User: What are the target and the starting design, and how do they sit together?

Expert: The target is a carboxypeptidase-like regulatory domain-containing protein from Seonamhaeicola, possibly just one domain of it. The binder is a nanobody, numbered sequentially rather than by an antibody scheme.

Target: MKTIKLLLLLFFVGNSYLHAQKITGKVSSSKKGLHAVKVYLKGTAKESTTDKSGLFTIENVEPGTYTIVASYDGYKNVEKEITVEGHVTIIRLVLKEDES

Starting nanobody: QVQLQESGGGLVQAGGSLRLTCALSERVSGLTSEGWFRQPPGKEREFVASLRIRGGITHYTDSVKGRFTISRDNAENTLYLQMNSLKTEDTAVYYCAALVRHPNDEDLYTLYWGQGTQVTVSS

A model of the two together, with the target as the first chain:
Amino acid sequence: MKTIKLLLLLFFVGNSYLHAQKITGKVSSSKKGLHAVKVYLKGTAKESTTDKSGLFTIENVEPGTYTIVASYDGYKNVEKEITVEGHVTIIRLVLKEDES
Amino acid sequence: QVQLQESGGGLVQAGGSLRLTCALSERVSGLTSEGWFRQPPGKEREFVASLRIRGGITHYTDSVKGRFTISRDNAENTLYLQMNSLKTEDTAVYYCAALVRHPNDEDLYTLYWGQGTQVTVSS
């Protein structure tokens, strides 16, 4: 009895469990981590800003394919297609200065 | 989907030993490393030990060096953590982890981990 009700409850919240994915990584240029880089998933509200070491985390990402974008003043934007499917997606992003 | 199942946790007196086991649900293309993390009561999850699949290179956090040994049985697709000379400070939930590189992107990895197994070391 209780086991059957628990399974139905888990079925209804199962998507929430599967949605508890995160993306973490580092944004750098010339082997140096870049502080305050905006990192976001194109077409979504999911975003983050890098810390003093160039590290970022985007939480609560649903499984799927996304374009991740790193944007920083004075640098060319980097876009990369990624697939989120595990518990944590780990990515390195390298920016190059904009040489106008 | 990669799934990991930890077992072997329990209650043990200080100075005792436990062996943790982690079974991977399937053989995984792109598996680069496996390891153990732990979460002590009221603290953040912390690194314990890792094993690099290529070359078999191991790393340990300083507090467990000489007491813990990470190993892998490739035939059984199973990771182990032998924990000797246990201390009360080793009390934590222990998590197995697997690091998988994506096939065509050397900058993209997925870290999978299990649900954890409790280790309690009493004085």

All structures and binding effects here are computed, not measured. The binder's CDR3 loop lies along a target strand, with Asp107, Tyr109 and Leu111 pairing backbone to backbone with the target's Arg92, Ile90 and Val88. Binder Leu108 rests against the target's Ile82 and Ile91.

User: Binder Asp105 and Asp107 form salt bridges with target Lys80 and Arg92, respectively. Is binding better after Asp105Tyr and Asp107Glu, or not?

Expert: Not. It's predicted to be far worse, so the start remains the baseline. The mutant has no reliable pose, which leaves the cause uncertain.

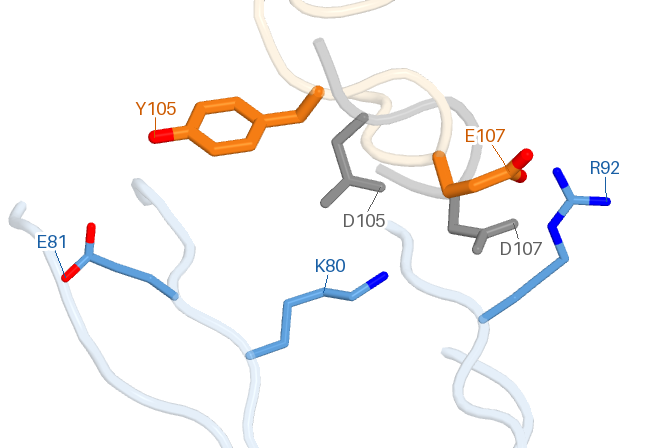
Asp105Tyr and Asp107Glu are overlaid on the earlier pose near target Lys80 and Arg92, with old side chains gray, new ones orange and target residues blue. Each close-up shows one of several predicted models, with close polar atoms joined by dashes; the description keeps to bonds found in a majority of the models.

User: Binder Thr110 only grazes target His87 and Val88. Gain, loss or no change from Thr110His with Asp107Tyr, at the residue bridging to Arg92?

Expert: A large predicted gain, and both mutations enter the baseline. The pose shifts. Tyr107 gives up the salt bridge but keeps the backbone pairing and packing with Arg92. His110 hydrogen-bonds to the target's Thr83 backbone and lies against Glu85 and Thr89. The ring's added reach plausibly helps, though neither mutation is isolated.

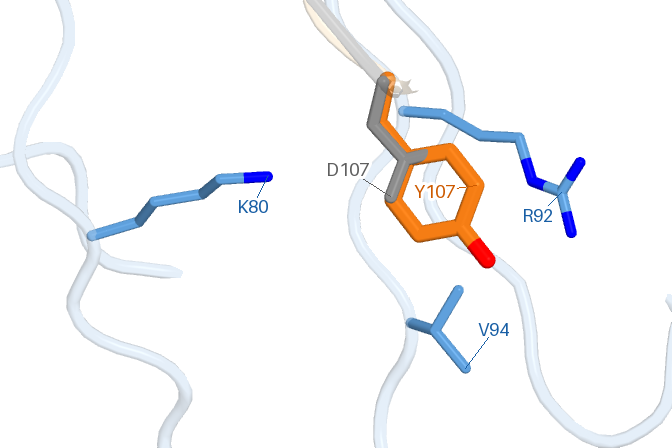
Asp107Tyr is shown with target Lys80, Arg92 and Val94.

User: Binder Leu99 brushes target Ile90, Tyr109 pairs with its backbone, and Tyr112 hydrogen-bonds to Glu85 and touches Gly86. What's the verdict on Leu99Val, Tyr109Trp and Tyr112Trp?

Expert: Favourable: predicted binding improves, and all three carry forward. In a shifted pose, Trp109 keeps the pairing and packs against target Ile4, Leu6 and Ile90. Val99 meets Leu6, while Trp112 stays on Gly86 without the hydrogen bond. The binder's framework also engages the target's N-terminal helix, Phe47 on Leu10 and Phe11, and Glu44 on Asn15. Covering this largely hydrophobic helix may explain the gain.

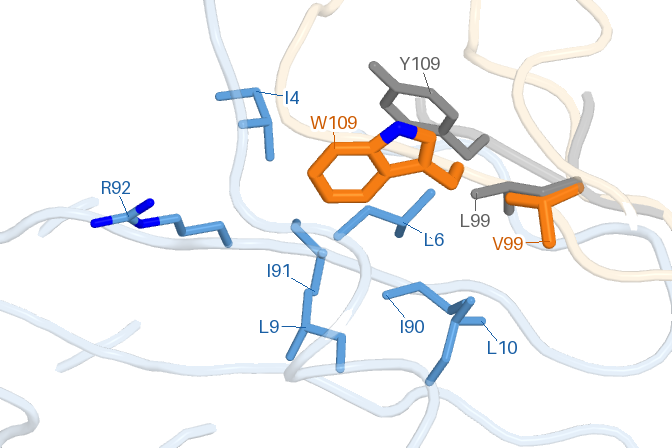
Tyr109Trp and Leu99Val appear near target Ile4, Leu6 and Ile90, with the old binder overlaid on the new pose.

User: Binder Ser33 skims target Leu6, and Arg54 has no lasting contact. Do Ser33Ile and Arg54Ser improve affinity?

Expert: No, predicted affinity is about steady, and the baseline stands. Ile33 reaches target Leu6 and Leu10, but binder Phe47 loses Leu10, perhaps an even trade. Ser54 stays clear of the target.

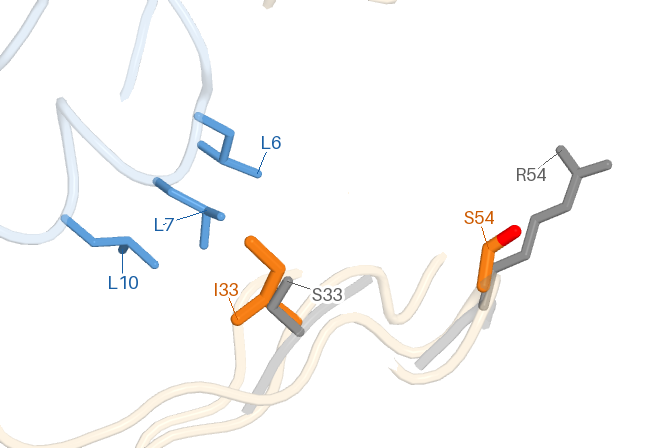
Ser33Ile and Arg54Ser are shown with target Leu6, Leu7 and Leu10.

User: Binder His102 grazes target Thr83, Leu111 packs against Val88 and Ile90, and Trp112 covers Gly86. Is the His102Gln, Leu111Val, Trp112Ser mutant an improvement over the baseline?

Expert: No, it's a predicted step backward, and is dropped. Gln102 gains a hydrogen bond to Thr83, but Val111 loses its packing on Val88 and Ser112 hardly reaches Gly86. The pose moves and several helix contacts disappear. Shrinking two neighbouring hydrophobic side chains probably costs more than the new bond repays.

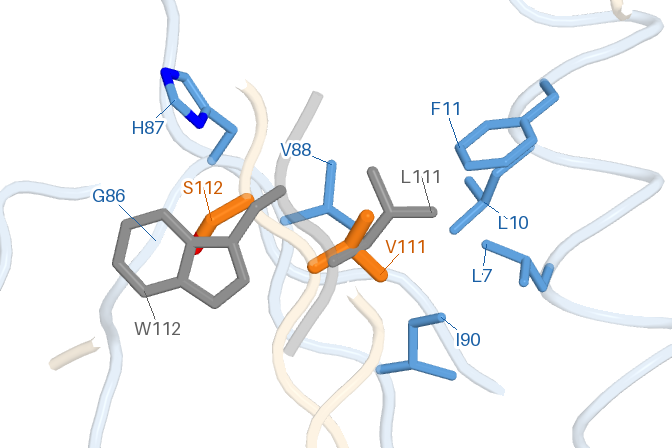
Leu111Val and Trp112Ser are shown near target Gly86, His87, Val88 and Ile90.

User: Binder His110 now packs against and hydrogen-bonds to target Glu85 and Thr89, while His102 skims Thr83. Is binding better after His102Gly and His110Lys, or not?

Expert: Not. It's modelled as worse, so both histidines stay. Lys110 makes a salt bridge with Glu85 and bonds to the Thr83 backbone, but lacks histidine's hydrogen bonds to Thr89 and the Glu85 backbone. Gly102 has no steady contact. A compact polar ring may suit this spot better than a flexible charge, although glycine could also loosen the loop.

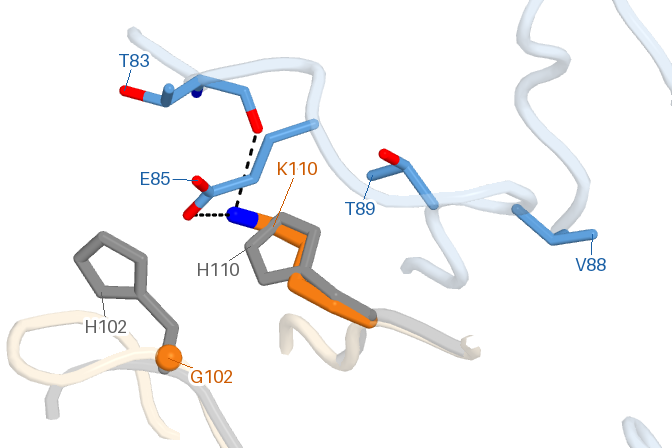
His110Lys and His102Gly are shown with target Thr83, Glu85 and Thr89.

User: Binder Ser33 lightly touches target Leu6, and Glu106 now has no steady partner. Gain, loss or no change from Ser33Gln and Glu106Ser?

Expert: Essentially no predicted change, and neither is kept. Neither new residue holds on to the target, which suggests both are peripheral. Binder Phe47 loses target Leu10 without evident cost.

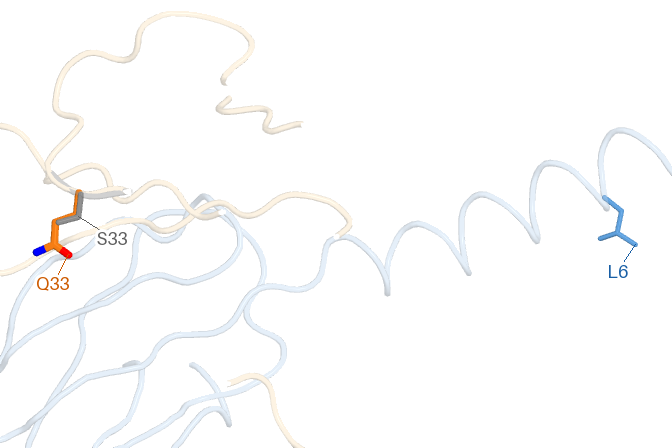
Ser33Gln is shown beside target Leu6.

User: Binder Leu108 sits on target Ile82 and Ile91, and Trp109 on Ile4, Leu6 and Ile90. What's the verdict on Leu108Phe with Trp109Tyr?

Expert: Unfavourable, with much weaker predicted binding, so the baseline holds. Phe108 keeps Ile82 but leaves Ile91 for Thr83 and Thr89, and Tyr109 loses Ile4. Binder Trp113 also comes off target Val88. A rigid ring may fit poorly where leucine nestled between two isoleucines, but the mutations can't be separated.

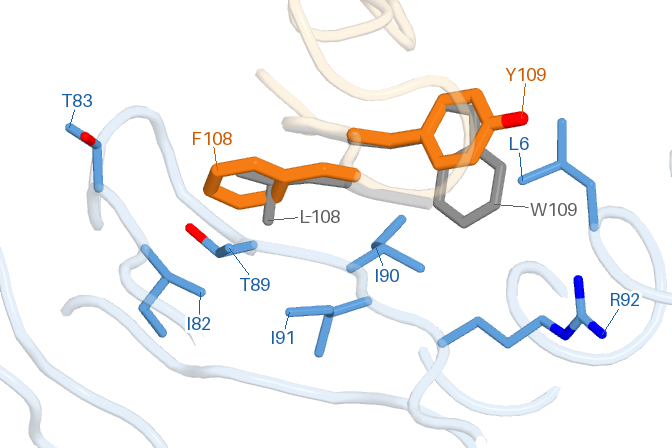
Trp109Tyr and Leu108Phe are shown near target Leu6, Ile82, Ile90 and Ile91.

User: Binder Ser29 and Ile53 have no steady contacts, and Ser33 brushes target Leu6. Do Ser29Pro, Ser33Ile and Ile53Val improve affinity?

Expert: No, computed affinity is roughly steady, and none is adopted. Pro29 and Val53 remain off the target. Ile33 meets target Thr3 this time, so it seems to have no fixed niche on the helix.

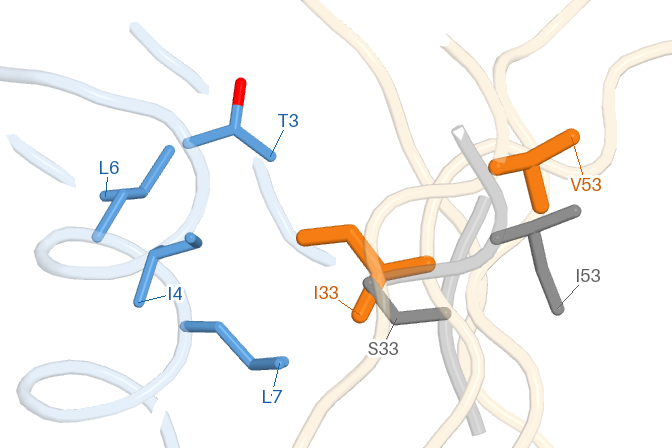
Ser33Ile and Ile53Val are shown with target Thr3, Ile4, Leu6 and Leu7.

User: Binder Tyr107 lies against target Ile4 and Arg92, and Trp109 against Ile4, Leu6 and Ile90. Is the Tyr107Glu, Trp109His mutant an improvement over the baseline?

Expert: No, it's predicted to be on par, and the baseline stays. Glu107 forms a salt bridge with Arg92, while His109 keeps only its backbone pairing. The pose shifts and several framework contacts with the helix go. The salt bridge may offset the lost packing, and tryptophan at 109 appears replaceable in this combination.

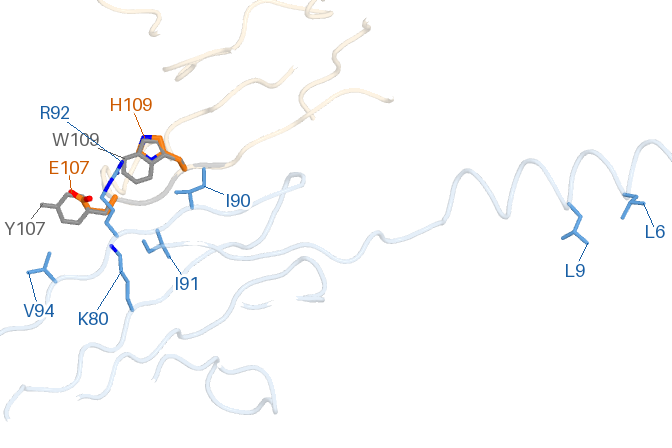
Tyr107Glu and Trp109His are shown near target Leu6, Ile90 and Arg92.

User: Binder Thr32 just grazes target Leu6, and Tyr107 rests on Ile4 and Arg92. Is binding better after Thr32Leu and Tyr107Arg, or not?

Expert: Not. It's predicted to be far worse, and both are discarded. Arg107 keeps the backbone pairing but puts a positive charge against Arg92, so repulsion is a likely contributor. Leu32 finds no partner, and binder contacts with target Leu7, Leu10 and Asn15 are lost.

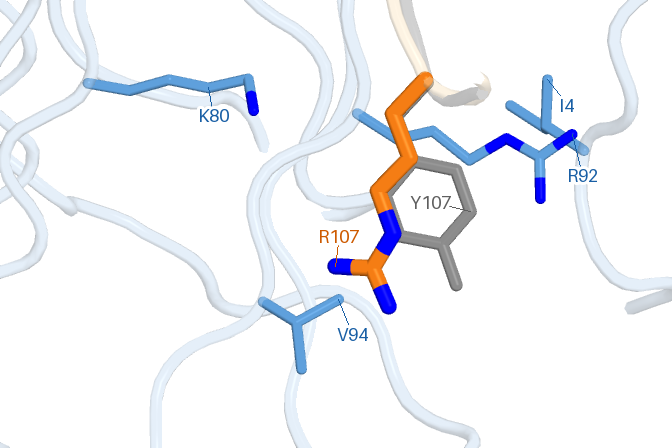
Tyr107Arg is shown with target Ile4, Lys80, Arg92 and Val94.

User: Binder Ser33 skims target Leu6, while Leu111 packs against Val88 and Ile90. Gain, loss or no change from Ser33Arg and Leu111Ser?

Expert: A predicted loss, so the baseline is unchanged. Arg33 reaches target Phe11, but binder Phe47 loses Leu10 and Phe11. Ser111 keeps its backbone bonds and loses its packing. Since earlier changes at 33 appear harmless, uncovering Val88 and Ile90 is the likelier cause.

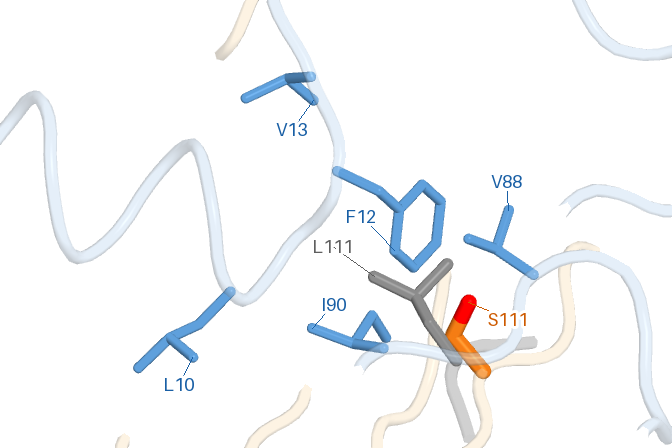
Leu111Ser is shown near target Leu10, Val13, Val88 and Ile90.

User: Binder Glu106 has no lasting contact, and Leu111 covers target Val88 and Ile90. What's the verdict on Glu106Arg with Leu111Asn?

Expert: Unfavourable, with far weaker predicted binding, and neither is kept. No trustworthy pose emerges, so there are no contacts to interpret. A polar amide on a hydrophobic patch could be responsible, as could reversing a charge in this loop.

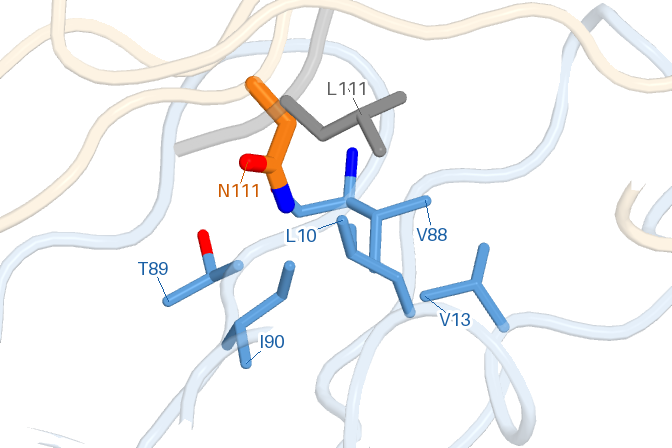
Leu111Asn is overlaid on the earlier pose near target Leu10, Val13, Val88 and Ile90.

User: Binder His59 touches target Leu7, and Trp112 lies over Gly86. Do His59Tyr and Trp112Ser improve affinity?

Expert: No, predicted affinity drops, and the baseline stands. Tyr59 loses Leu7, Ser112 only brushes Gly86 and His87, and the pose moves. Both mutants with Ser112 fare worse, hinting that a broad ring suits this glycine-containing turn, though each has other mutations.

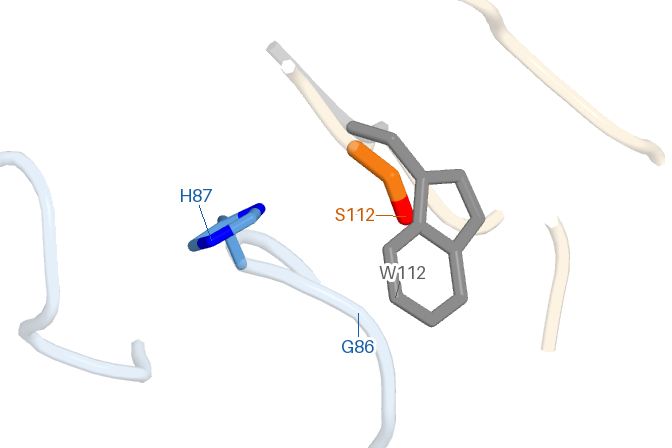
Trp112Ser is shown with target Gly86 and His87.

User: Binder Arg101 and Asn104 make no steady target contacts. Is the Arg101Gln, Asn104Gly mutant an improvement over the baseline?

Expert: Yes, a predicted improvement, and it becomes the baseline. Neither new residue holds a contact either, although binder His102 now packs against target Thr83. The contacts don't really explain the gain; a change in loop shape or charge is only a guess.

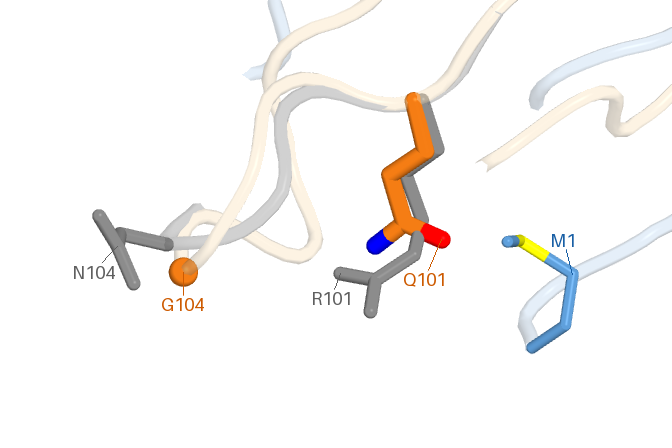
Arg101Gln and Asn104Gly are shown with target Met1.

User: Binder Gln101 has no partner, Tyr107 lies on target Arg92, and His110 bonds to Glu85 and Thr89. Is binding better after Gln101Arg, Tyr107Gln and His110Ser, or not?

Expert: Not. It's computed to be worse, and none carries forward. Arg101 stays unengaged and Gln107 keeps its Arg92 contacts, but Ser110 merely touches Glu85, without hydrogen bonds. The pose shifts and binder Leu111 loses target Ile90. Losing histidine's bonds is a plausible cause, though undoing the change at 101 may contribute.

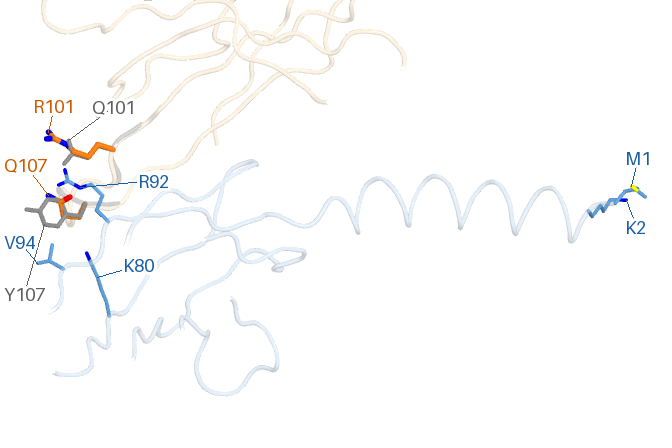
Tyr107Gln and Gln101Arg are shown near target Met1, Lys80 and Arg92.

User: Binder Arg52 hydrogen-bonds to target Thr3, Asp105 bridges to Lys80, and Leu108 sits on Ile82 and Ile91. Gain, loss or no change from Arg52Lys, Asp105Gln and Leu108Ile?

Expert: Practically no predicted change, so the baseline holds. Lys52 and Gln105 lose their partners, and Ile108 trades Ile91 for Lys80. New hydrogen bonds, from binder His102 to target Glu85 and from binder Glu106 to target Lys80, may compensate.

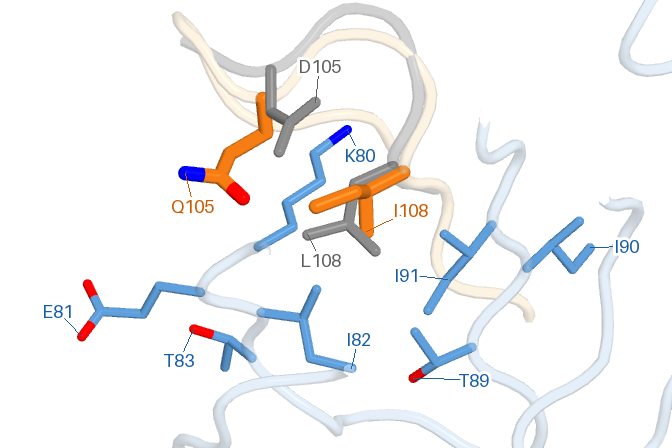
Leu108Ile and Asp105Gln are shown near target Lys80, Ile82 and Ile91.

User: Which design is best overall?

Expert: The one carrying Leu99Val, Arg101Gln, Asn104Gly, Asp107Tyr, Tyr109Trp, Thr110His and Tyr112Trp, all in CDR3. It is predicted to bind far better than the start, with a confidently modelled interface.

Final nanobody: QVQLQESGGGLVQAGGSLRLTCALSERVSGLTSEGWFRQPPGKEREFVASLRIRGGITHYTDSVKGRFTISRDNAENTLYLQMNSLKTEDTAVYYCAAVVQHPGDEYLWHLWWGQGTQVTVSS

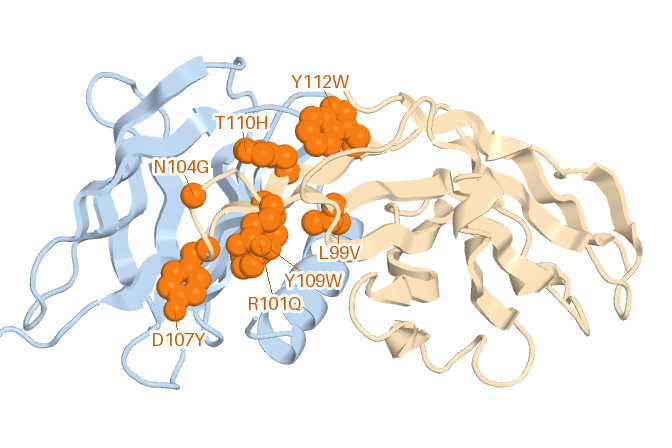
The final complex shows the target in pale blue and the binder in pale orange, with side chains that differ from the start as orange spheres.

User: What does this target want from a binder?

Expert: The predictions favour a CDR3 whose positions 107, 109 and 111 pair with the target's backbone from Arg92 to His87, while framework Phe37, Phe47 and Trp113 cover Leu10, Phe11 and Val13 on the target helix.

Along that loop, they favour tyrosine at 107 against Arg92, an aliphatic residue at 108 against Ile82, and tryptophan at 109 between Leu6 and Ile90, although Glu107 with His109 does about as well. They prefer histidine at 110 for bonding to Glu85 and Thr89, leucine at 111 over Val88 and Ile90, and a large aromatic at 112 over Gly86. Gln101 with Gly104 also helps, for unclear reasons.

They disfavour a positive charge at 107, phenylalanine at 108, lysine or serine at 110, smaller or polar residues at 111, and serine at 112. Because every mutant combines changes, these single-position preferences remain inferences.